# Substitutions in a minibinder against a Rhizobiaceae helix-turn-helix transcriptional regulator

Target regulator: MIKVLEGRWKLPILLRLSRGGPMRFSDLARSIPDISKRMLSQQLKQMQIDGLVRRITADATLTRVEYQLTDWGKGLKPSLASLVEWAQKAPRHGKHAKKACHQTRLPPGDM

Starting 65-residue minibinder: SAMIRARIKFIKMLYRKISSIFGGLAADALESGDMEAYESYMRLWERAASHLKRMLREAEEALAQ

Modelled complex:
Amino acid sequence: MIKVLEGRWKLPILLRLSRGGPMRFSDLARSIPDISKRMLSQQLKQMQIDGLVRRITADATLTRVEYQLTDWGKGLKPSLASLVEWAQKAPRHGKHAKKACHQTRLPPGDM
Amino acid sequence: SAMIRARIKFIKMLYRKISSIFGGLAADALESGDMEAYESYMRLWERAASHLKRMLREAEEALAQ
């Protein structure tokens, strides 16, 4: 069960971070349906190790921690832009697509 | 080199997820006869896929160096 969930969260996290500047952990957690804070923390740590995301401290008190894409992660934005455009225009389709994502459909062409 | 390999794995995973999403949306649009939506989803998918394929080639080239 837990293994099935480990890889599913990186795309939603990337989509949120690709839309703008740095995001606080709490804002990111609120923006992604059904993610636990424990899972988000785990995913962000792995994404930092992989060079996708970096953690920044926004103030001198070290109480405001934010996350942003690395330069390499920002290179993914043109590919993510297609998903962002879709999500902004079709909330109704997004709901149905999320249901359908539980059943894998074979895309045209694999890498 | 370990970071480059992790990035290649991630590009491939992202390509599969994007293709599953847009492939499903395109199939649904085709089934309902909505050709405008079908073409829009295919265009979005092709744009994302082309960019990821380029990134993959660059990462694989860097790994071979």

The site combined hydrophobic target residues, including L11, W72, L76, L83 and W86, with polar S79, S82 and E85. Binder helix 1 supplied much of the hydrophobic packing, while helix 2 ran along the target from W72 to E85. All structures and binding effects described here were computed, not measured. Each variant was made from, and compared with, the best design so far, called the working design.

## A48V

In binder helix 2, A48 touched target S79 and hydrogen-bonded to it through the backbone. Valine was expected to enhance affinity and was carried forward. It kept the packing without that bond, and the binder shifted, gaining contacts with target H96, A97 and A100. The benefit may have come from this repositioning.

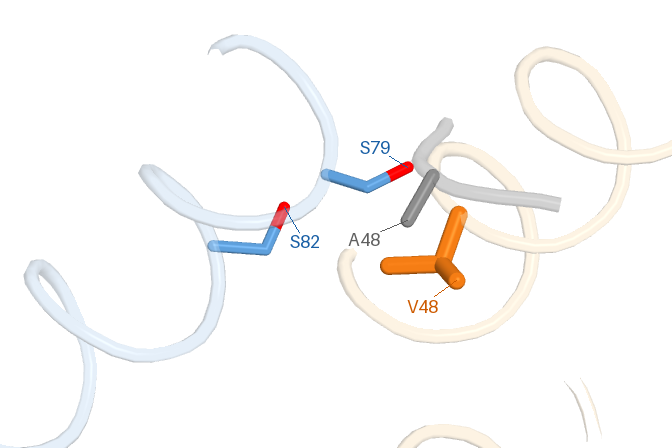
A48V beside target S79 and S82, with the old side chain gray, the new one orange and target residues blue. Dashes in these pictures mark polar contacts in a single prediction; only those that persist from model to model count as bonds in the text.

## M55Y

Binder M55, in helix 2, lay against target W72, G75 and L76. The tyrosine variant was expected to be a much weaker binder. It could not be placed reliably, perhaps because a rigid ring did not fit where flexible methionine had.

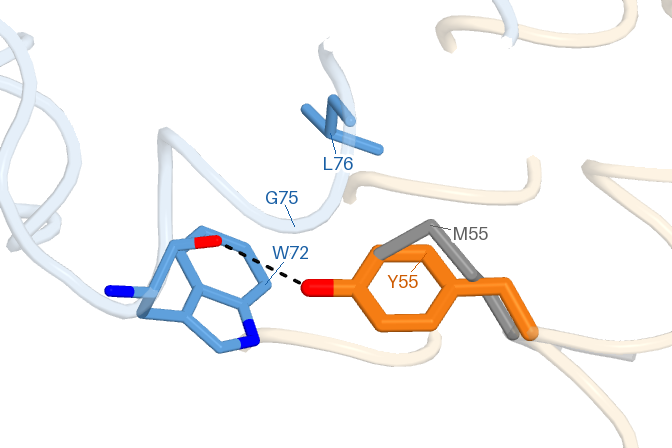
M55Y with target W72, G75 and L76.

## L52P

L52, also in helix 2, contacted target S79. Proline was computed to be highly unfavorable, and no dependable binding arrangement emerged. Lacking a backbone amide hydrogen, proline probably disrupted the helix.

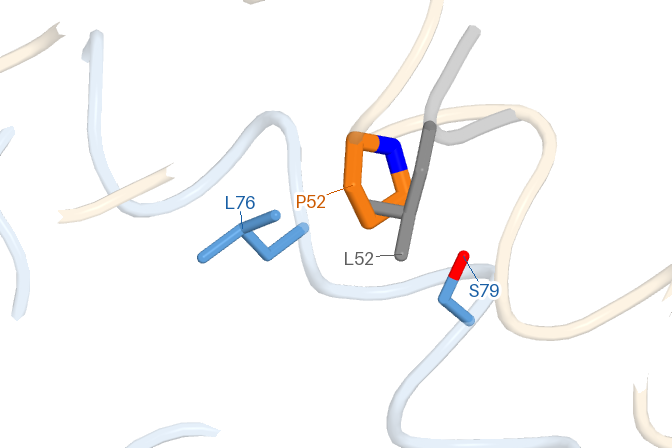
L52P with target L76 and S79.

## Y41E

In the working design, Y41 of helix 2 rested on target W86. With glutamate, the modelled interface deteriorated sharply and the binder's position became uncertain. A charged carboxylate was probably a poor replacement for an aromatic ring against tryptophan.

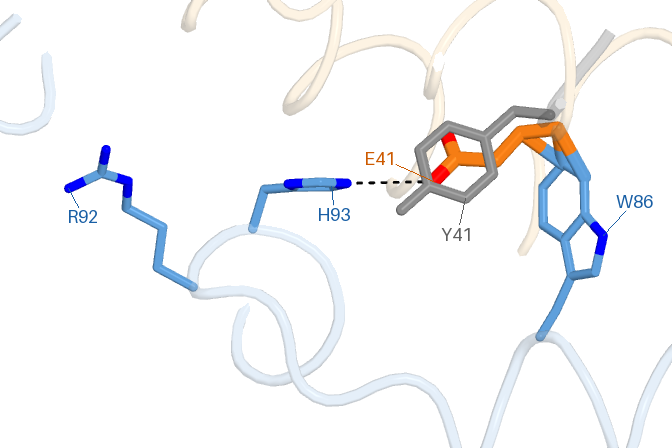
Y41E with target W86, R92 and H93.

## R7F

R7, in binder helix 1, hydrogen-bonded to the backbone of target G51 and leaned on W72. Phenylalanine was expected to reduce affinity greatly. No convincing complex resulted, possibly because the ring offered packing but no hydrogen-bond donor.

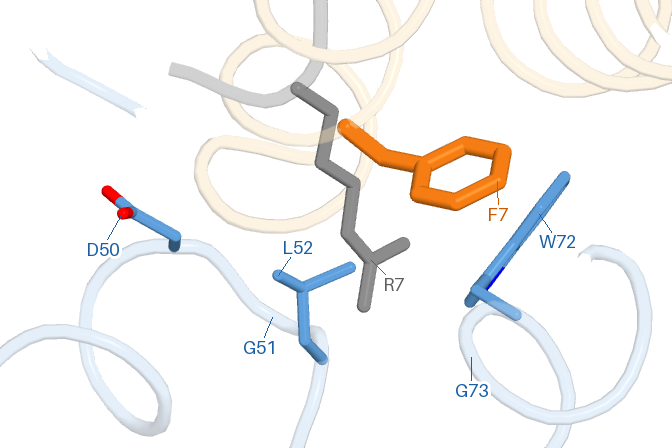
R7F with target D50, G51, L52 and W72.

## R7K

Lysine next replaced the same arginine, retaining a positive charge near target G51 and W72. This substitution was computed to be strongly unfavorable and left the binding geometry unresolved. Together, the two variants suggested that the position needed arginine's reach and flat, hydrogen-bonding guanidinium group, beyond bulk or charge alone.

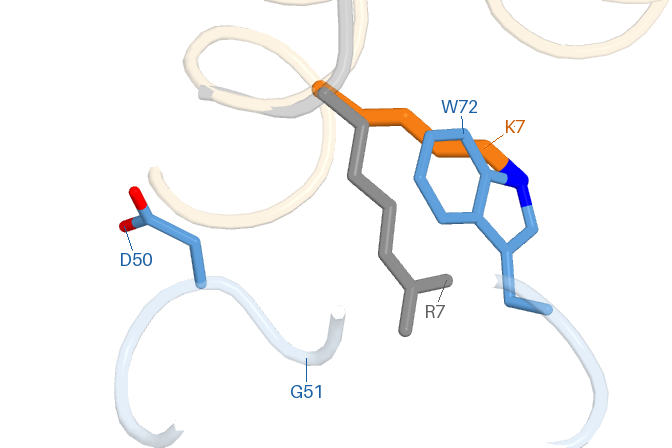
R7K laid onto the earlier design's pose, with target D50, G51 and W72.

## L14I

Binder L14, in helix 1, only grazed target L11 and L76. The isoleucine variant was expected to be a far weaker binder and had no reliable placement. Such light contacts did not explain the size of the loss, although branching nearer the backbone may have disturbed the binder's own packing.

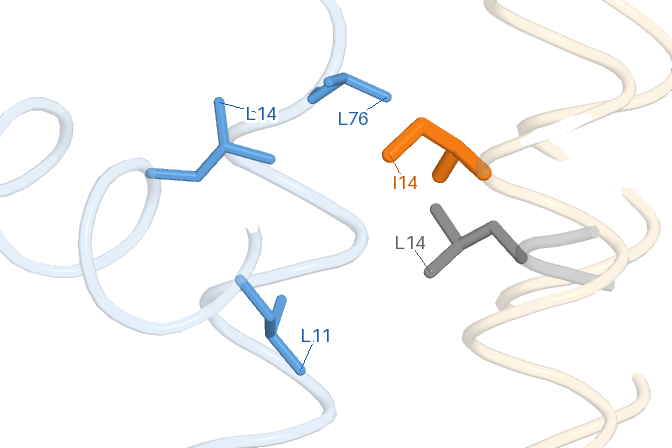
Binder substitution L14I with target L11, L14 and L76.

## L25K

L25 of helix 1 packed against target W86 and A97. The modelled interface deteriorated with lysine, which kept only the W86 contact. The binder shifted, gaining contacts with the target's C-terminal tail but losing the hydrogen bond from its G24 backbone to target H96. A nonpolar side chain seemed better suited to this patch.

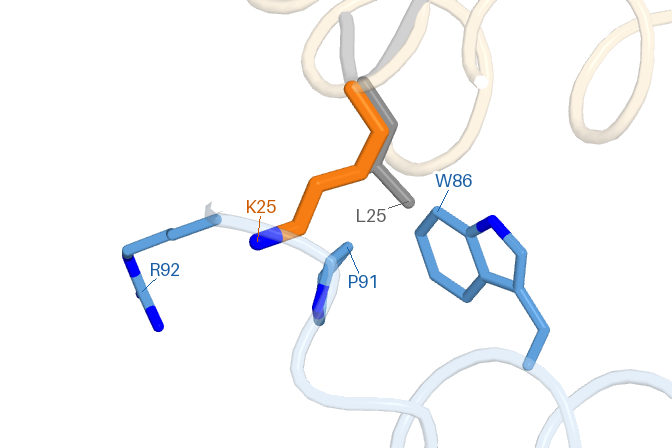
L25K with target W86, P91 and R92, the old binder laid onto the new pose.

## A59L

A59, late in helix 2, made no consistent contact with the target. Leucine was computed to be favorable and joined A48V in the working design. The longer side chain reached target W72, probably extending the hydrophobic cover that binder I11 and M55 gave that ring.

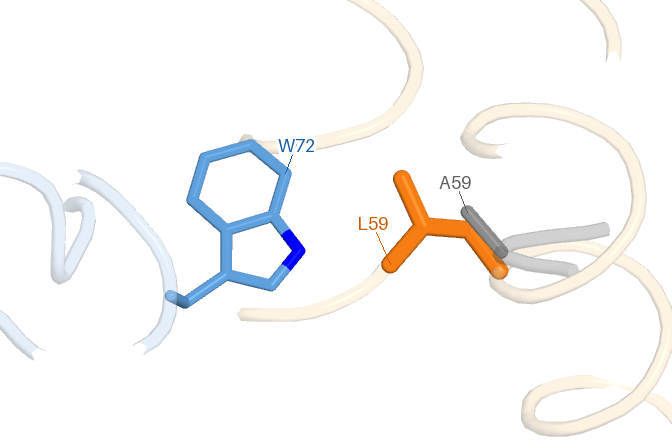
A59L with target W72.

## H51Y

H51, in helix 2, hydrogen-bonded to target S79 and the G75 backbone, and touched L76 and P78. A large reduction in affinity was expected from tyrosine. It retained the G75 bond and packed against G75 and P78, but lost the S79 bond and the L76 contact. The longer ring may have been unable to satisfy both polar partners.

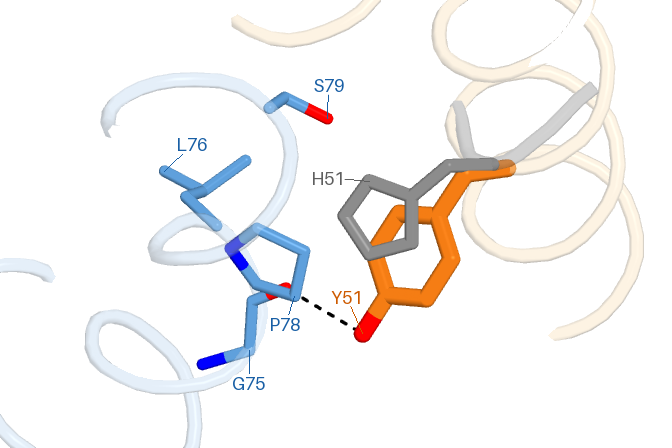
H51Y with target G75, L76, P78 and S79.

## A6V

A6 of helix 1 sat against target D50. Valine left predicted affinity essentially unchanged and was not kept. It still touched D50, while binder F10 exchanged target K10 for W72 and binder R7 lost a hydrogen bond to the D50 backbone. The added bulk apparently brought no net benefit.

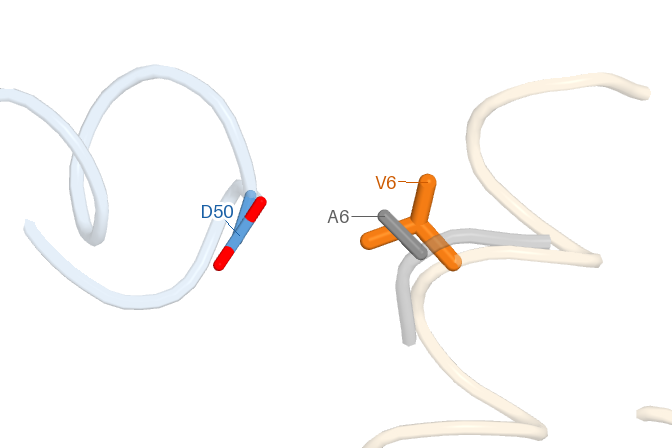
A6V with target D50.

## M55P

Proline replaced binder M55, which still contacted target W72, G75 and L76. The modelled interface deteriorated severely, leaving no trustworthy pose. Like tyrosine, proline probably could not reproduce methionine's adaptable packing, and it may also have distorted helix 2.

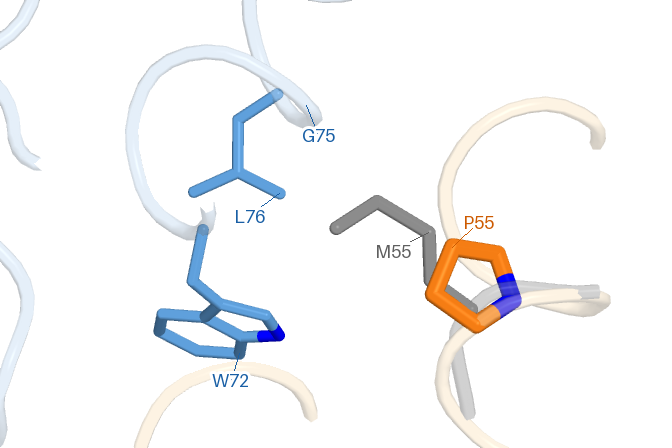
M55P with target W72, G75 and L76.

## D28L

D28, in helix 1, lay against target H96 and hydrogen-bonded to both its side chain and its backbone. Leucine was computed to be very unfavorable. It still touched H96 but could form neither bond, and binder I21 traded target L83 and Q103 for T104. The carboxylate probably anchored this end of the helix.

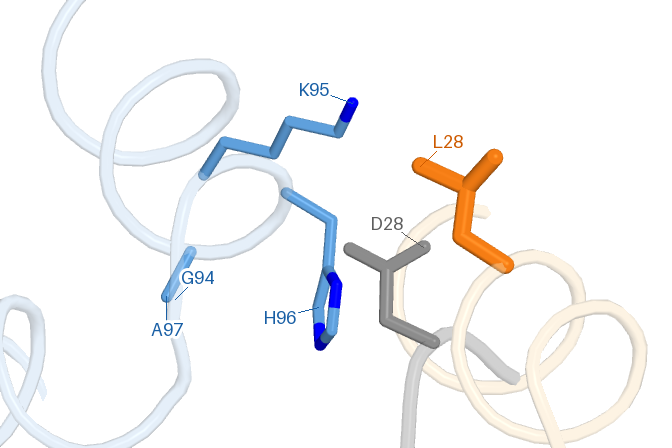
D28L with target G94, K95, H96 and A97.

## H51N

Asparagine was tried at binder H51, which bridged target G75 and S79 and touched L76 and P78. The variant was expected to be a stronger binder and became the working design. N51 kept both hydrogen bonds and the P78 contact, and the backbone of binder L44 regained a bond to target S82. Both asparagine and tyrosine lost the L76 contact, so the compact amide's ability to preserve the bridge probably distinguished them.

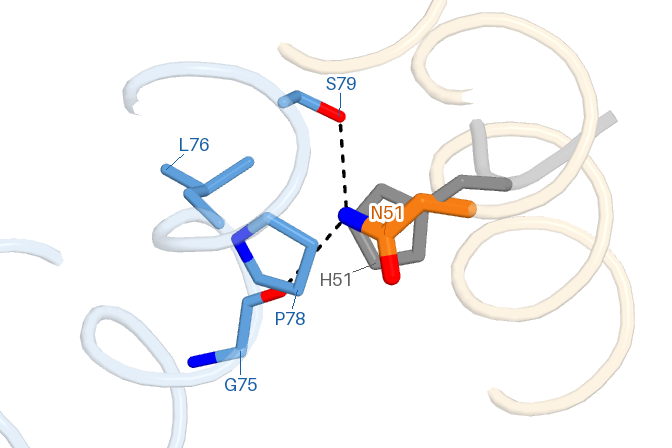
H51N with target G75, L76, P78 and S79.

## K9R

K9, in helix 1, had no persistent partner on the target. Arginine was computed to be roughly neutral and was not adopted. It found no partner either, consistent with a charge-preserving exchange outside the interface.

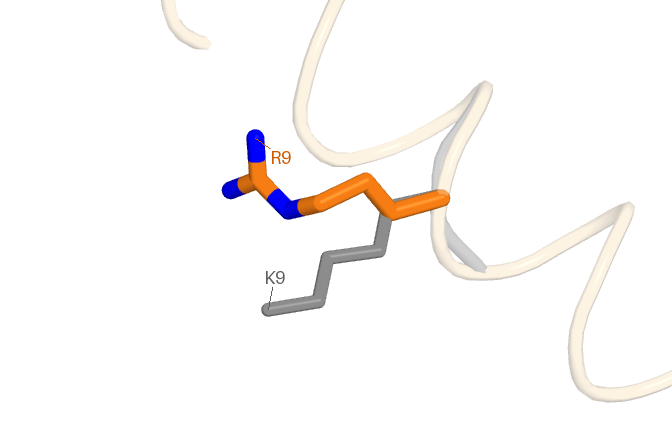
K9R, with no target residue close enough to be drawn.

## F22M

F22 of helix 1 rested on target S82 and L83. Methionine was expected to reduce affinity. It contacted L83 and W86 but no longer S82, and the backbone bond from binder L44 to S82 disappeared. The rigid ring may have held this region together better than a flexible chain.

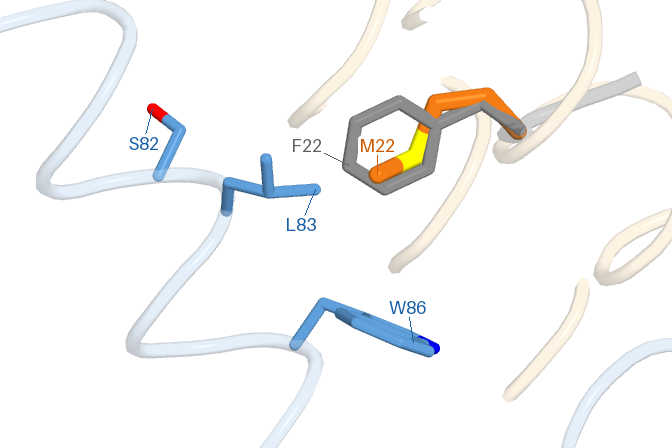
F22M with target S82, L83 and W86.

## I21F

I21, in helix 1, touched target L83 and Q103. With phenylalanine, the design was expected to be a much weaker binder. The ring kept both contacts and added target L11 and T104, while binder R7 and F10 lost packing against target G51 and K10, respectively. Its bulk may have displaced the earlier part of the helix, though the contacts alone did not explain so large a loss.

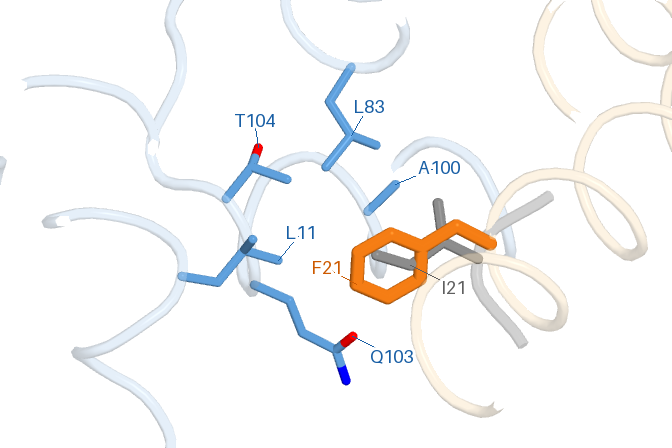
I21F with target L11, L83, A100, Q103 and T104.

## The final design: A48V, H51N and A59L

Best design overall: SAMIRARIKFIKMLYRKISSIFGGLAADALESGDMEAYESYMRLWERVASNLKRMLRELEEALAQ

With three substitutions, all in helix 2, this design was expected to be a far stronger binder than the starting one, and its interface was predicted with confidence.

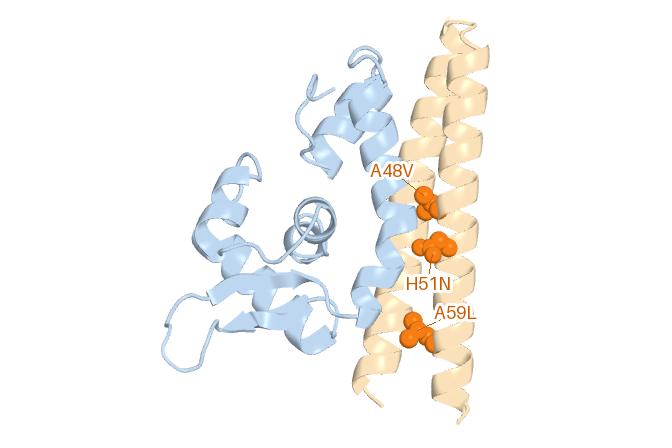
The final complex, with the target pale blue, the binder pale orange and side chains that differ from the start as orange spheres.

## What the target wanted from a binder

The predictions favored closely fitted hydrophobic packing held by specific polar anchors. Those anchors were arginine at binder position 7 for the target D50 and G51 backbone, aspartate at 28 for target H96, and asparagine at 51 between target G75 and S79. Binder R47 also formed a salt bridge with target E85, but was never varied.

For packing, the models preferred flexible methionine at binder position 55 and leucine at 59 against target W72, and valine at 48 against S79. Target L83 was best served by isoleucine at 21 and phenylalanine at 22, and W86 by leucine at 25 and tyrosine at 41. Binder F10, I11 and I18 added hydrophobic contacts whose importance went untested.

The predictions disfavored proline in helix 2, large aromatic rings at binder positions 21, 51 and 55, the charged residues tried against target W86, and nonpolar replacements for the anchors. Even the conservative R7K and L14I carried large predicted penalties, so chemical similarity alone was a poor guide.